Engineer: The target is Pseudomonas two-component response regulator AlgR: MIYFIADHKYVTLRHEGGEVLLDEPLKALEDEFGDRFVRIHRNALVARERIERLQRTPLGHFQLFLRGLNGDALIVSRRHVAGVRKMMQQL

The starting antibody Fv, numbered sequentially along each chain, is: VH: EVQLVESGGGLVQPGGSLRLSCATSGFINFFFNNSWVRQPPGKALEWLGFIRFLGKGETTEYSASVKGRFSISRDNSQSILYLQMNTLRAEDSATYYCARKSELFPTKHYWGQGTSVTVSS VL: DIVMTQSPSSLAVSAGEKVTMSCKSSQSIQSDDDDQFSLAWYQQKPGQSPKLLIYWVSTRRSGVPDRFTGSGSGTDFTLTINGVQAEDLAVYYCKQDIGLETFGGGTKLELK

A model of the two together, with the target as the first chain:
């Protein structure tokens, strides 16, 4: 499992083989998988084991690079940055 | 891989109407804002409008140049974006592109190949 | 609507030269929304669709060479190409997205 991304009603799970649509809310998935996943955005959970690095841009934006995404980065919302940093310090 | 393909372009008379389509291949993901952009031959890019993704209510916005004449809609079950163009004028002749931008992946920013619209007598 | 003005409209340089092009907005470009690029730069080669080069004013998209540098703030923004290559021949557009979206008029880069 790589990430969960919420749209309005459904959550998309990305894994090595592709994507699966779930009808569980992101909050419930966060509660269930909280020891393996971190919230990076109100609409995104990412697998802690997949995080390669957190980048701060000159304008103060943050993005994460994950293994298995061919260099694509995900936005870390500013309200979640502190939690992501704290989690990465403990790796 | 994500691929955007525009269609529905062609020759149309002034005052006519045309409906453009933009089909997306790949997985279904409602987390994209969708835009239409045009470019007259040899001229600059012009943003026409967008439709927001489902989580922001699918609201639409338009440039002043097309507001009231063009409308954007989306069929999420078919992953198709539409541009309805009414009351066409010669200055609407251009290549029309669809574009998609992810709210979460800044590098996931896709453009189609364009479809040509010619408004002429 | 925020008007984006690019200058020059075209320029010709020799390979290896440093190129600087300007993009000015009619209003200050500020955004607290991480989902907005604020100011982005696009490259369009002849016969091709535009491609994103730089977002968040100065962040290069993955795969964009280090010779491309975006900078600026407020109303004044710059794209610099340090050591122009033949494959850099294109029209360059800036775009703001803090409200609606507006492209600049473009700067055409030619090789002498």
């Amino acid at each position: 499992m790589i990430y969960f991304i919420a749209d309005h009603k459904y959550v998309t799970l990305r894994h090595e083989g592709g994507e699966v649509l779930l009808d569980e809310p992101l909050k419930a998935l966060e509660d269930e998988f909280g020891d393996r996943f971190v919230r990076i955005h109100r609409n995104a959970l990412v697998a802690r084991e997949r995080i390669e690095r957190l980048q701060r841009t000159p304008l103060g934006h943050f993005q994460l690079f994950l293994r298995g995404l061919n260099g694509d980065a995900l936005i870390v919302s500013r309200r979640h940055v502190a939690g992501v940093r704290k989690m990465m310090q403990q790796l | 891989e994500v691929q955007l393909v525009e269609s529905g372009g062609g020759l149309v008379q002034p005052g006519g109407s045309l409906r453009l389509s933009c089909a997306t291949s790949g997985f279904i993901n409602f987390f994209f804002n969708n835009s239409w952009v045009r470019q007259p031959p040899g001229k600059a890019l012009e943003w026409l409008g967008f439709i927001r993704f489902l989580g922001k209510g699918e609201t639409t916005e338009y440039s002043a140049s097309v507001k009231g004449r063009f409308s954007i809609s989306r069929d999420n079950s078919q992953s198709i974006l539409y541009l309805q163009m009414n009351t066409l004028r010669a200055e609407d002749s251009a290549t029309y592109y669809c574009a998609r931008k992810s709210e979460l992946f800044p590098t996931k920013h896709y453009w189609g190949q364009g479809t040509s619209v010619t408004v002429s007598s | 609507d925020i008007v984006m003005t690019q200058s020059p409209s075209s320029l010709a340089v020799s390979a290896g030269e440093k190129v600087t092009m300007s993009c000015k907005s009619s209003q200050s470009i500020q955004s607290d929304d991480d989902d907005q690029f604020s100011l982005a730069w696009y490259q369009q080669k002849p016969g091709q669709s535009p491609k994103l080069l730089i977002y968040w004013v100065s962040t290069r998209r993955s795969g964009v060479p280090d010779r491309f540098t975006g900078s600026g703030s407020g109303t004044d923004f710059t794209l610099t190409i340090n050591g122009v290559q033949a494959e850099d021949l294109a029209v360059y557009y800036c775009k703001q997205d803090i409200g609606l979206e507006t492209f600049g008029g473009g700067t055409k880069l030619e090789l002498k």

Analyst: All structures and binding outcomes here come from predicted interfaces, not measurements.

Engineer: How does binding shift, if at all, with heavy F31K and light W56H?

Analyst: It is predicted to shift sharply downward, so the starting design stays. Heavy Phe31 rests against target Ala6, Asp7 and Asn43, while light Trp56 covers target Thr57, His61, Gln63 and Ile75. The mutant cannot be placed reliably. Losing aromatic surface may explain this, but the mutations' effects cannot be separated.

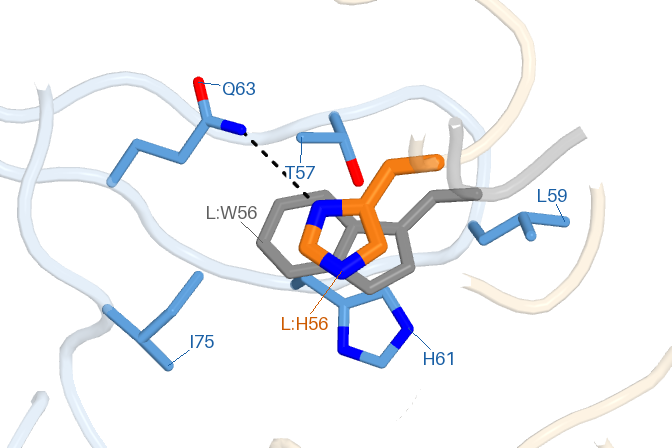
Light W56H, with the old side chain gray, the new one orange, and target Thr57, His61, Gln63 and Ile75 blue. Dashes in these pictures mark polar contacts in a single prediction; the text follows the consensus of the predictions, so the two can differ.

Engineer: What is the expected effect of heavy G55S?

Analyst: It is expected to enhance binding and is carried forward. In CDR-H2, glycine grazes target His8, whereas serine grazes target Arg42. Heavy Glu103 also gains contact with target His41, so the benefit may be indirect.

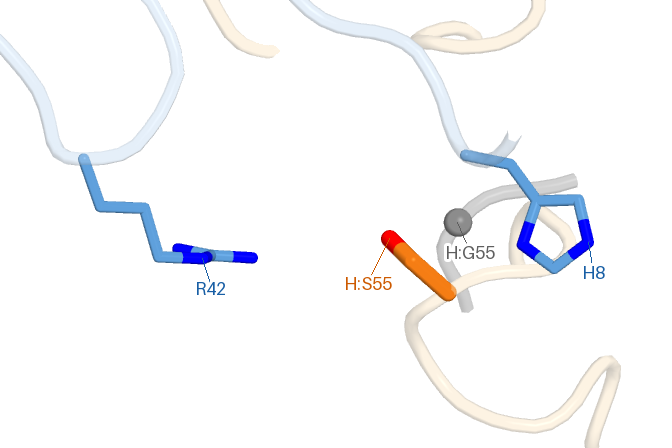
Heavy G55S with target His8 and Arg42.

Engineer: Should heavy L104V with light S38P be considered a gain-of-binding mutant?

Analyst: No, it loses heavily in predicted binding and is dropped. Heavy Leu104 in CDR-H3 nestles against target Ile5, His41 and Ala44 and pairs backbones with target Ile75. Light Ser38 only brushes target Leu59. No dependable binding mode emerges: valine may be too short, or proline may distort CDR-L1.

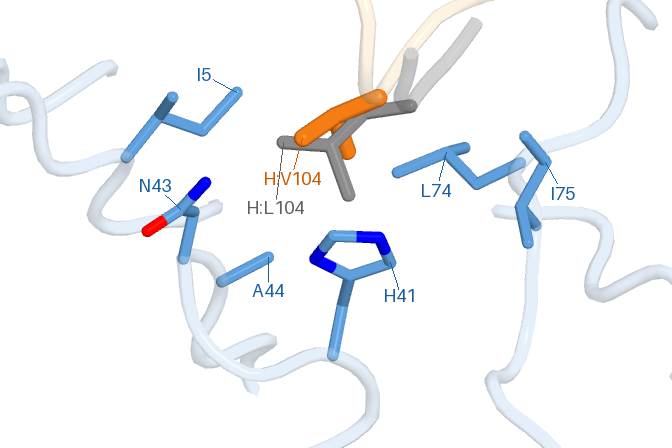
Heavy L104V with target Ile5, His41, Ala44 and Ile75.

Engineer: How's binding affected by light W56A?

Analyst: Very negatively in the prediction, so tryptophan stays. Alanine removes the CDR-L2 ring spanning target Thr57, His61, Gln63 and Ile75, and the antibody's placement becomes uncertain. As a lone mutation, this suggests that the broad ring is an anchor.

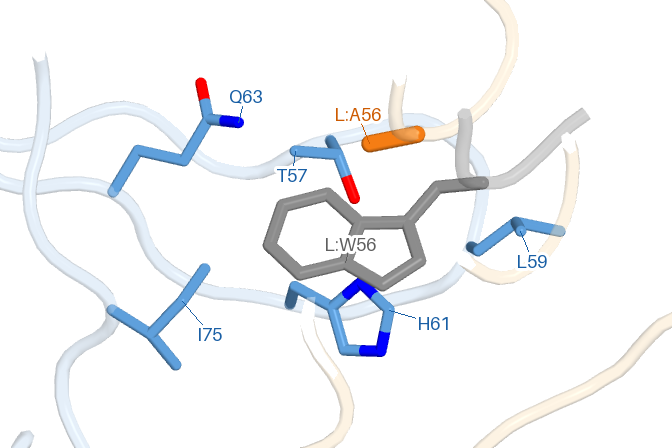
Light W56A with target Thr57, His61, Gln63 and Ile75.

Engineer: Were the binder to carry heavy I28T and L104I, how would it fare?

Analyst: Likely better than the best design so far, and both are kept. Neither residue at heavy position 28 holds a steady contact here. Heavy Ile104 retains leucine's contacts and adds target Asn43 and Leu74, while heavy Phe31 loses target Asn43. Isoleucine's branching may suit this largely hydrophobic patch, though either mutation could be responsible.

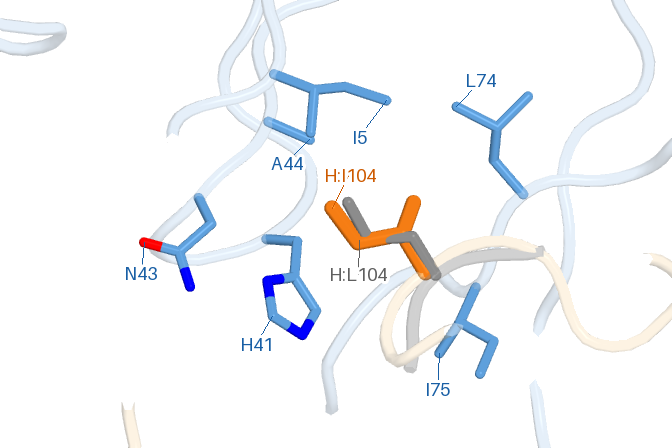
Heavy L104I with target Ile5, His41, Asn43, Ala44 and Leu74.

Engineer: Does binding shift with heavy F31L, L54R and K108R?

Analyst: Predicted binding shifts upward, and all three are adopted. Heavy Leu31 keeps target Asp7, trading target Ala6 and His8 for Asn43. Heavy Arg54 lies against target His8, as leucine does. Heavy Arg108 preserves the salt bridge to target Asp72 and adds packing there, despite approaching positively charged target Arg14. Light Ser62 gains a hydrogen bond to the target Gly71 backbone. Arginine may suit the nearby acidic residues, but no mutation earns individual credit.

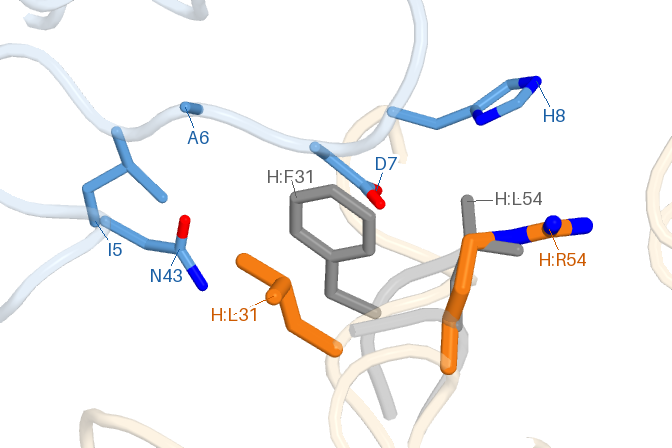
Heavy F31L and L54R with target Ala6, Asp7, His8 and Asn43.

Engineer: What should I expect from heavy F30G with light Q36I?

Analyst: Enhanced binding is expected, making this the best design so far. Heavy Gly30 gives up the ring's packing against target Asp7 and His8 but keeps its backbone hydrogen bond to that aspartate. Light residue 36 skims target His61 either way, and light Asp34 loses its bond to the target Arg78 backbone. These contacts do not explain the gain.

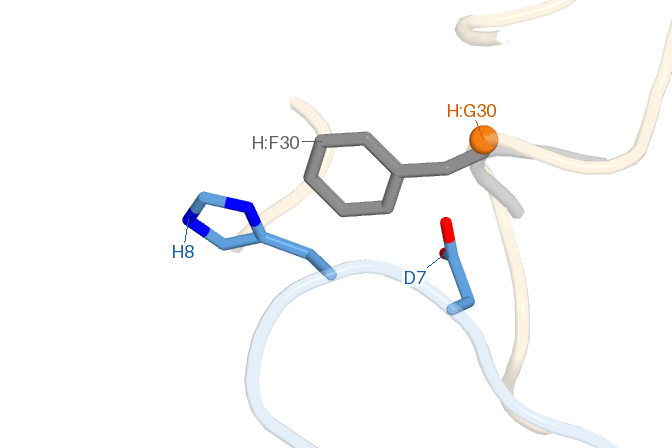
Heavy F30G with target Asp7 and His8.

Engineer: Does heavy E103R with light D34G count as a gain in binding?

Analyst: No, the predicted loss is large, and neither is kept. Heavy Glu103 leans on target His41, while light Asp34 hydrogen-bonds to target His61 and touches target Ile75. Their replacements hardly reach these residues. Despite new contacts elsewhere, heavy Thr28 and Asn29 release target Asp7, and heavy Phe27 leaves target Leu21. Both local and distant losses may contribute.

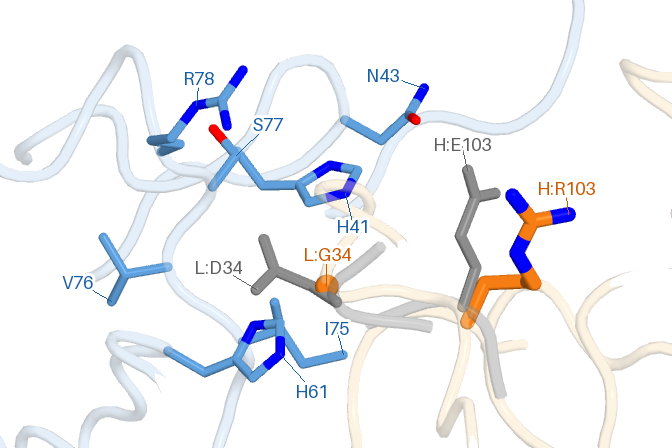
Light D34G and heavy E103R with target His41, His61 and Ile75.

Engineer: How does light S31D affect binding?

Analyst: Very negatively, as modelled, so serine stays. Serine scarcely meets target His61, whereas aspartate presses against it and forms a salt bridge with target Arg78. However, CDR-H1 exchanges contacts at target Asp7 and Leu21 for others at Thr12 and Glu19. That rearrangement may outweigh the attractive charge pair.

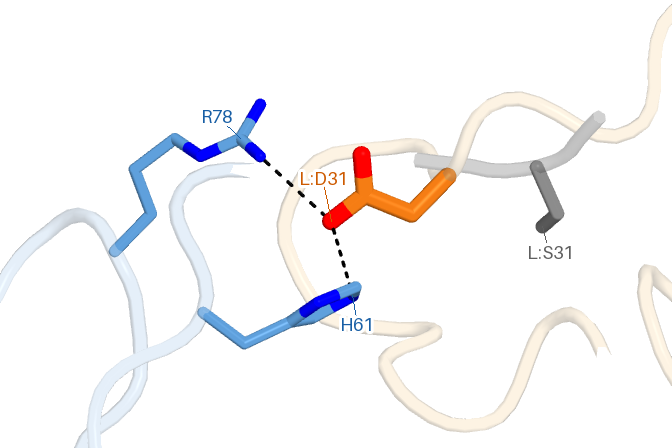
Light S31D with target His61 and Arg78.

Engineer: How would a mutant with heavy F27Y and I104L fare?

Analyst: Likely on par with the best design so far, which stays. Either ring at heavy position 27 covers target Glu19 and Leu21. Heavy Leu104 keeps target Ile5, His41 and the Ile75 backbone bond but loses Asn43, Ala44 and Leu74; heavy Pro106 also loses target Leu74. Unless tyrosine compensates, isoleucine's extra contacts appear to matter little.

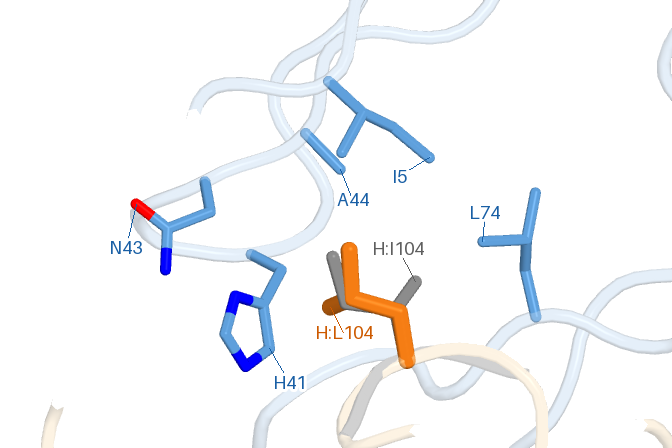
Heavy I104L with target Ile5, His41, Asn43, Ala44 and Leu74.

Engineer: Which way, if any, does binding shift with light S58A and T59V?

Analyst: Downward in the prediction, so the pair is dropped. Light Ala58 loses serine's faint contact with target Pro58. Light Val59 settles against target Thr57, where threonine only skirts target Thr57 and Gln63. The antibody also moves, with heavy Thr28 and Asn29 leaving target Asp7, which may account for the decline.

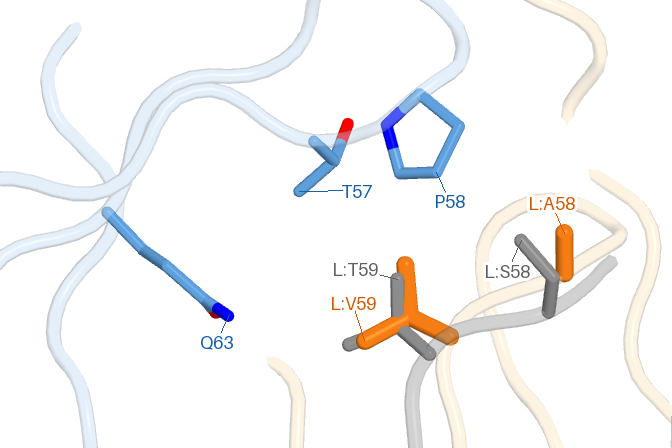
Light S58A and T59V with target Thr57, Pro58 and Gln63.

Engineer: What is the expected effect of heavy L31R with light S38D?

Analyst: They are expected to diminish binding and are not retained. Heavy Arg31 keeps leucine's contact with target Asp7, adding a salt bridge there and a hydrogen bond to the target Ala6 backbone. Light Asp38 sits closer to target Leu59 than serine and bonds to target His61. Yet heavy Thr28 and Asn29 lose target Asp7, and heavy Pro106 loses target Ala73. Arginine may compete with its own loop for the aspartate, or burying the new charges may be costly.

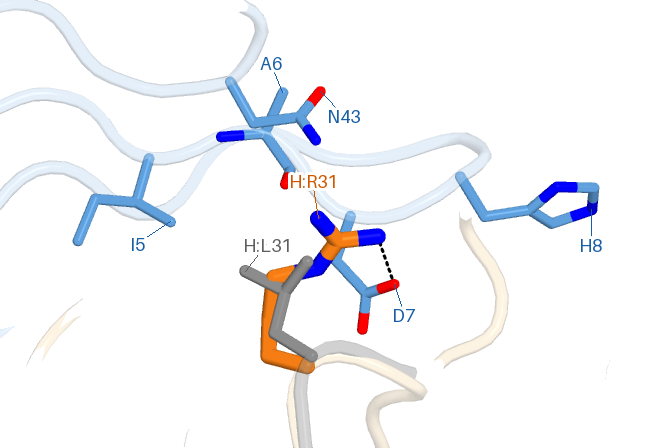
Heavy L31R with target Ala6, Asp7 and Asn43.

Engineer: Is light T59V alone a gain-of-binding mutation?

Analyst: No, predicted binding is about unchanged, so threonine stays. Valine again firms up the contact with target Thr57, and light Asp34 regains its bond to the target Arg78 backbone. The earlier decline therefore probably comes from light S58A or from the combination.

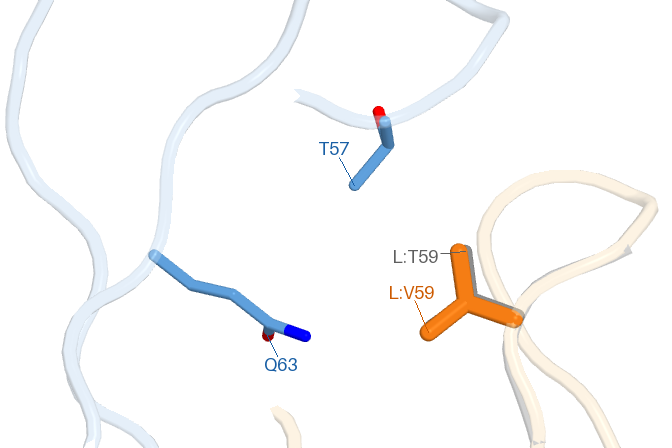
Light T59V with target Thr57 and Gln63.

Engineer: How's binding affected by heavy I104F and F105D?

Analyst: Very negatively in the model, and both are discarded. Heavy Ile104 fills the patch around target Ile5, His41 and Ala44, while heavy Phe105 lies against target Tyr3, Ile5 and Leu74. The mutant has no convincing bound arrangement. Phenylalanine may crowd the first site, and aspartate would put charge against the hydrophobic second.

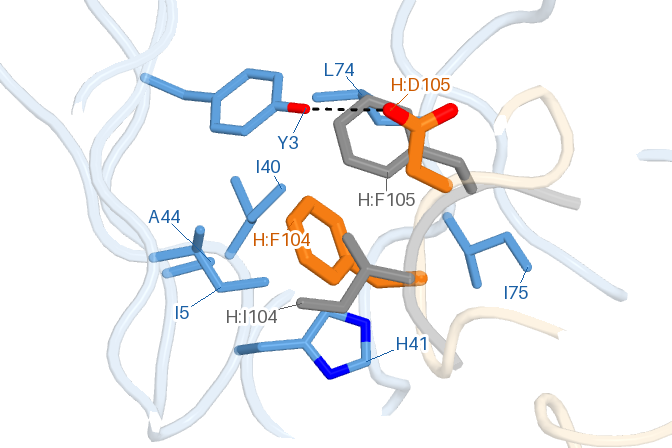
Heavy I104F and F105D with target Tyr3, Ile5, His41, Ala44 and Leu74.

Engineer: Were the binder to carry light D34E, D35K and F37N, how would it compare?

Analyst: Likely worse than the best design so far, so none is kept. Light Glu34 loses aspartate's hold on target His61 and Ile75, only grazing target His41 and Ser77. Light residue 35 moves its slight contact from target Ile75 to His61, and light residue 37 has no stable contact either way. The antibody shifts, and heavy Thr28 and Asn29 again leave target Asp7. The longer acid or the charge reversal may unsettle the fit.

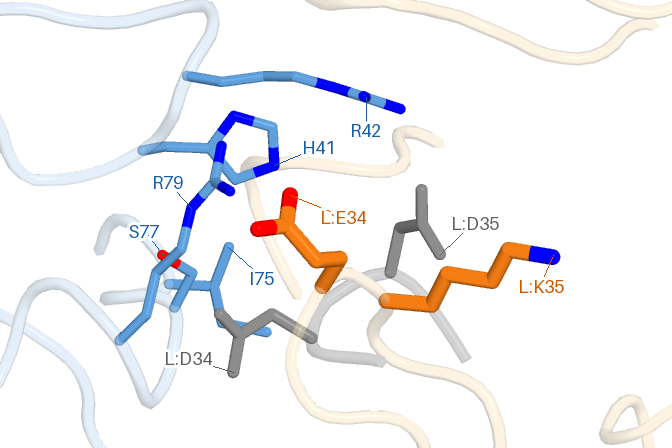
Light D34E and D35K, with the old binder laid onto the new pose, beside target His41, Ile75 and Ser77.

Engineer: Which design is best overall?

Analyst: The one carrying heavy I28T, F30G, F31L, L54R, G55S, L104I and K108R with light Q36I. It is predicted to bind far better than the start, with a confidently modelled interface: VH: EVQLVESGGGLVQPGGSLRLSCATSGFTNGLFNNSWVRQPPGKALEWLGFIRFRSKGETTEYSASVKGRFSISRDNSQSILYLQMNTLRAEDSATYYCARKSEIFPTRHYWGQGTSVTVSS VL: DIVMTQSPSSLAVSAGEKVTMSCKSSQSIQSDDDDIFSLAWYQQKPGQSPKLLIYWVSTRRSGVPDRFTGSGSGTDFTLTINGVQAEDLAVYYCKQDIGLETFGGGTKLELK

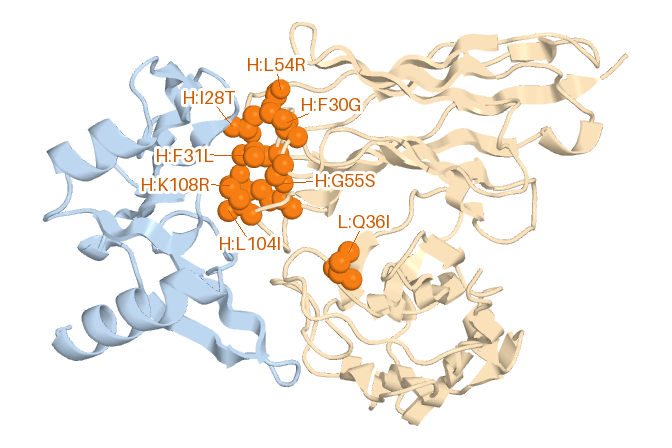
The final complex, with the target pale blue, the binder pale orange and side chains that differ from the start as orange spheres.

Engineer: What does this target want from a binder?

Analyst: The predictions favor a hydrophobic CDR-H3 tip against target Tyr3, Ile5, His41 and Leu74: isoleucine or leucine at heavy position 104, backbone-paired with target Ile75, followed by heavy Phe105 and Pro106. Beside it, polar heavy Thr107 and positively charged heavy Arg108 engage target Asp72. On the light chain, they favor the large Trp56 ring and probably the short acid Asp34, both meeting target His61 and Ile75.

They also favor an aromatic residue at heavy position 27 over target Glu19 and Leu21, and a close hold on target Asp7 through heavy Thr28, the heavy Asn29 and Gly30 backbones, and a salt bridge from heavy Arg54.

They argue against shrinking light Trp56 and, less certainly because those mutations come in pairs, against resizing heavy residue 104 or charging heavy residue 105. Even mutants with new salt bridges are predicted to bind worse when heavy Thr28 and Asn29 let go of target Asp7.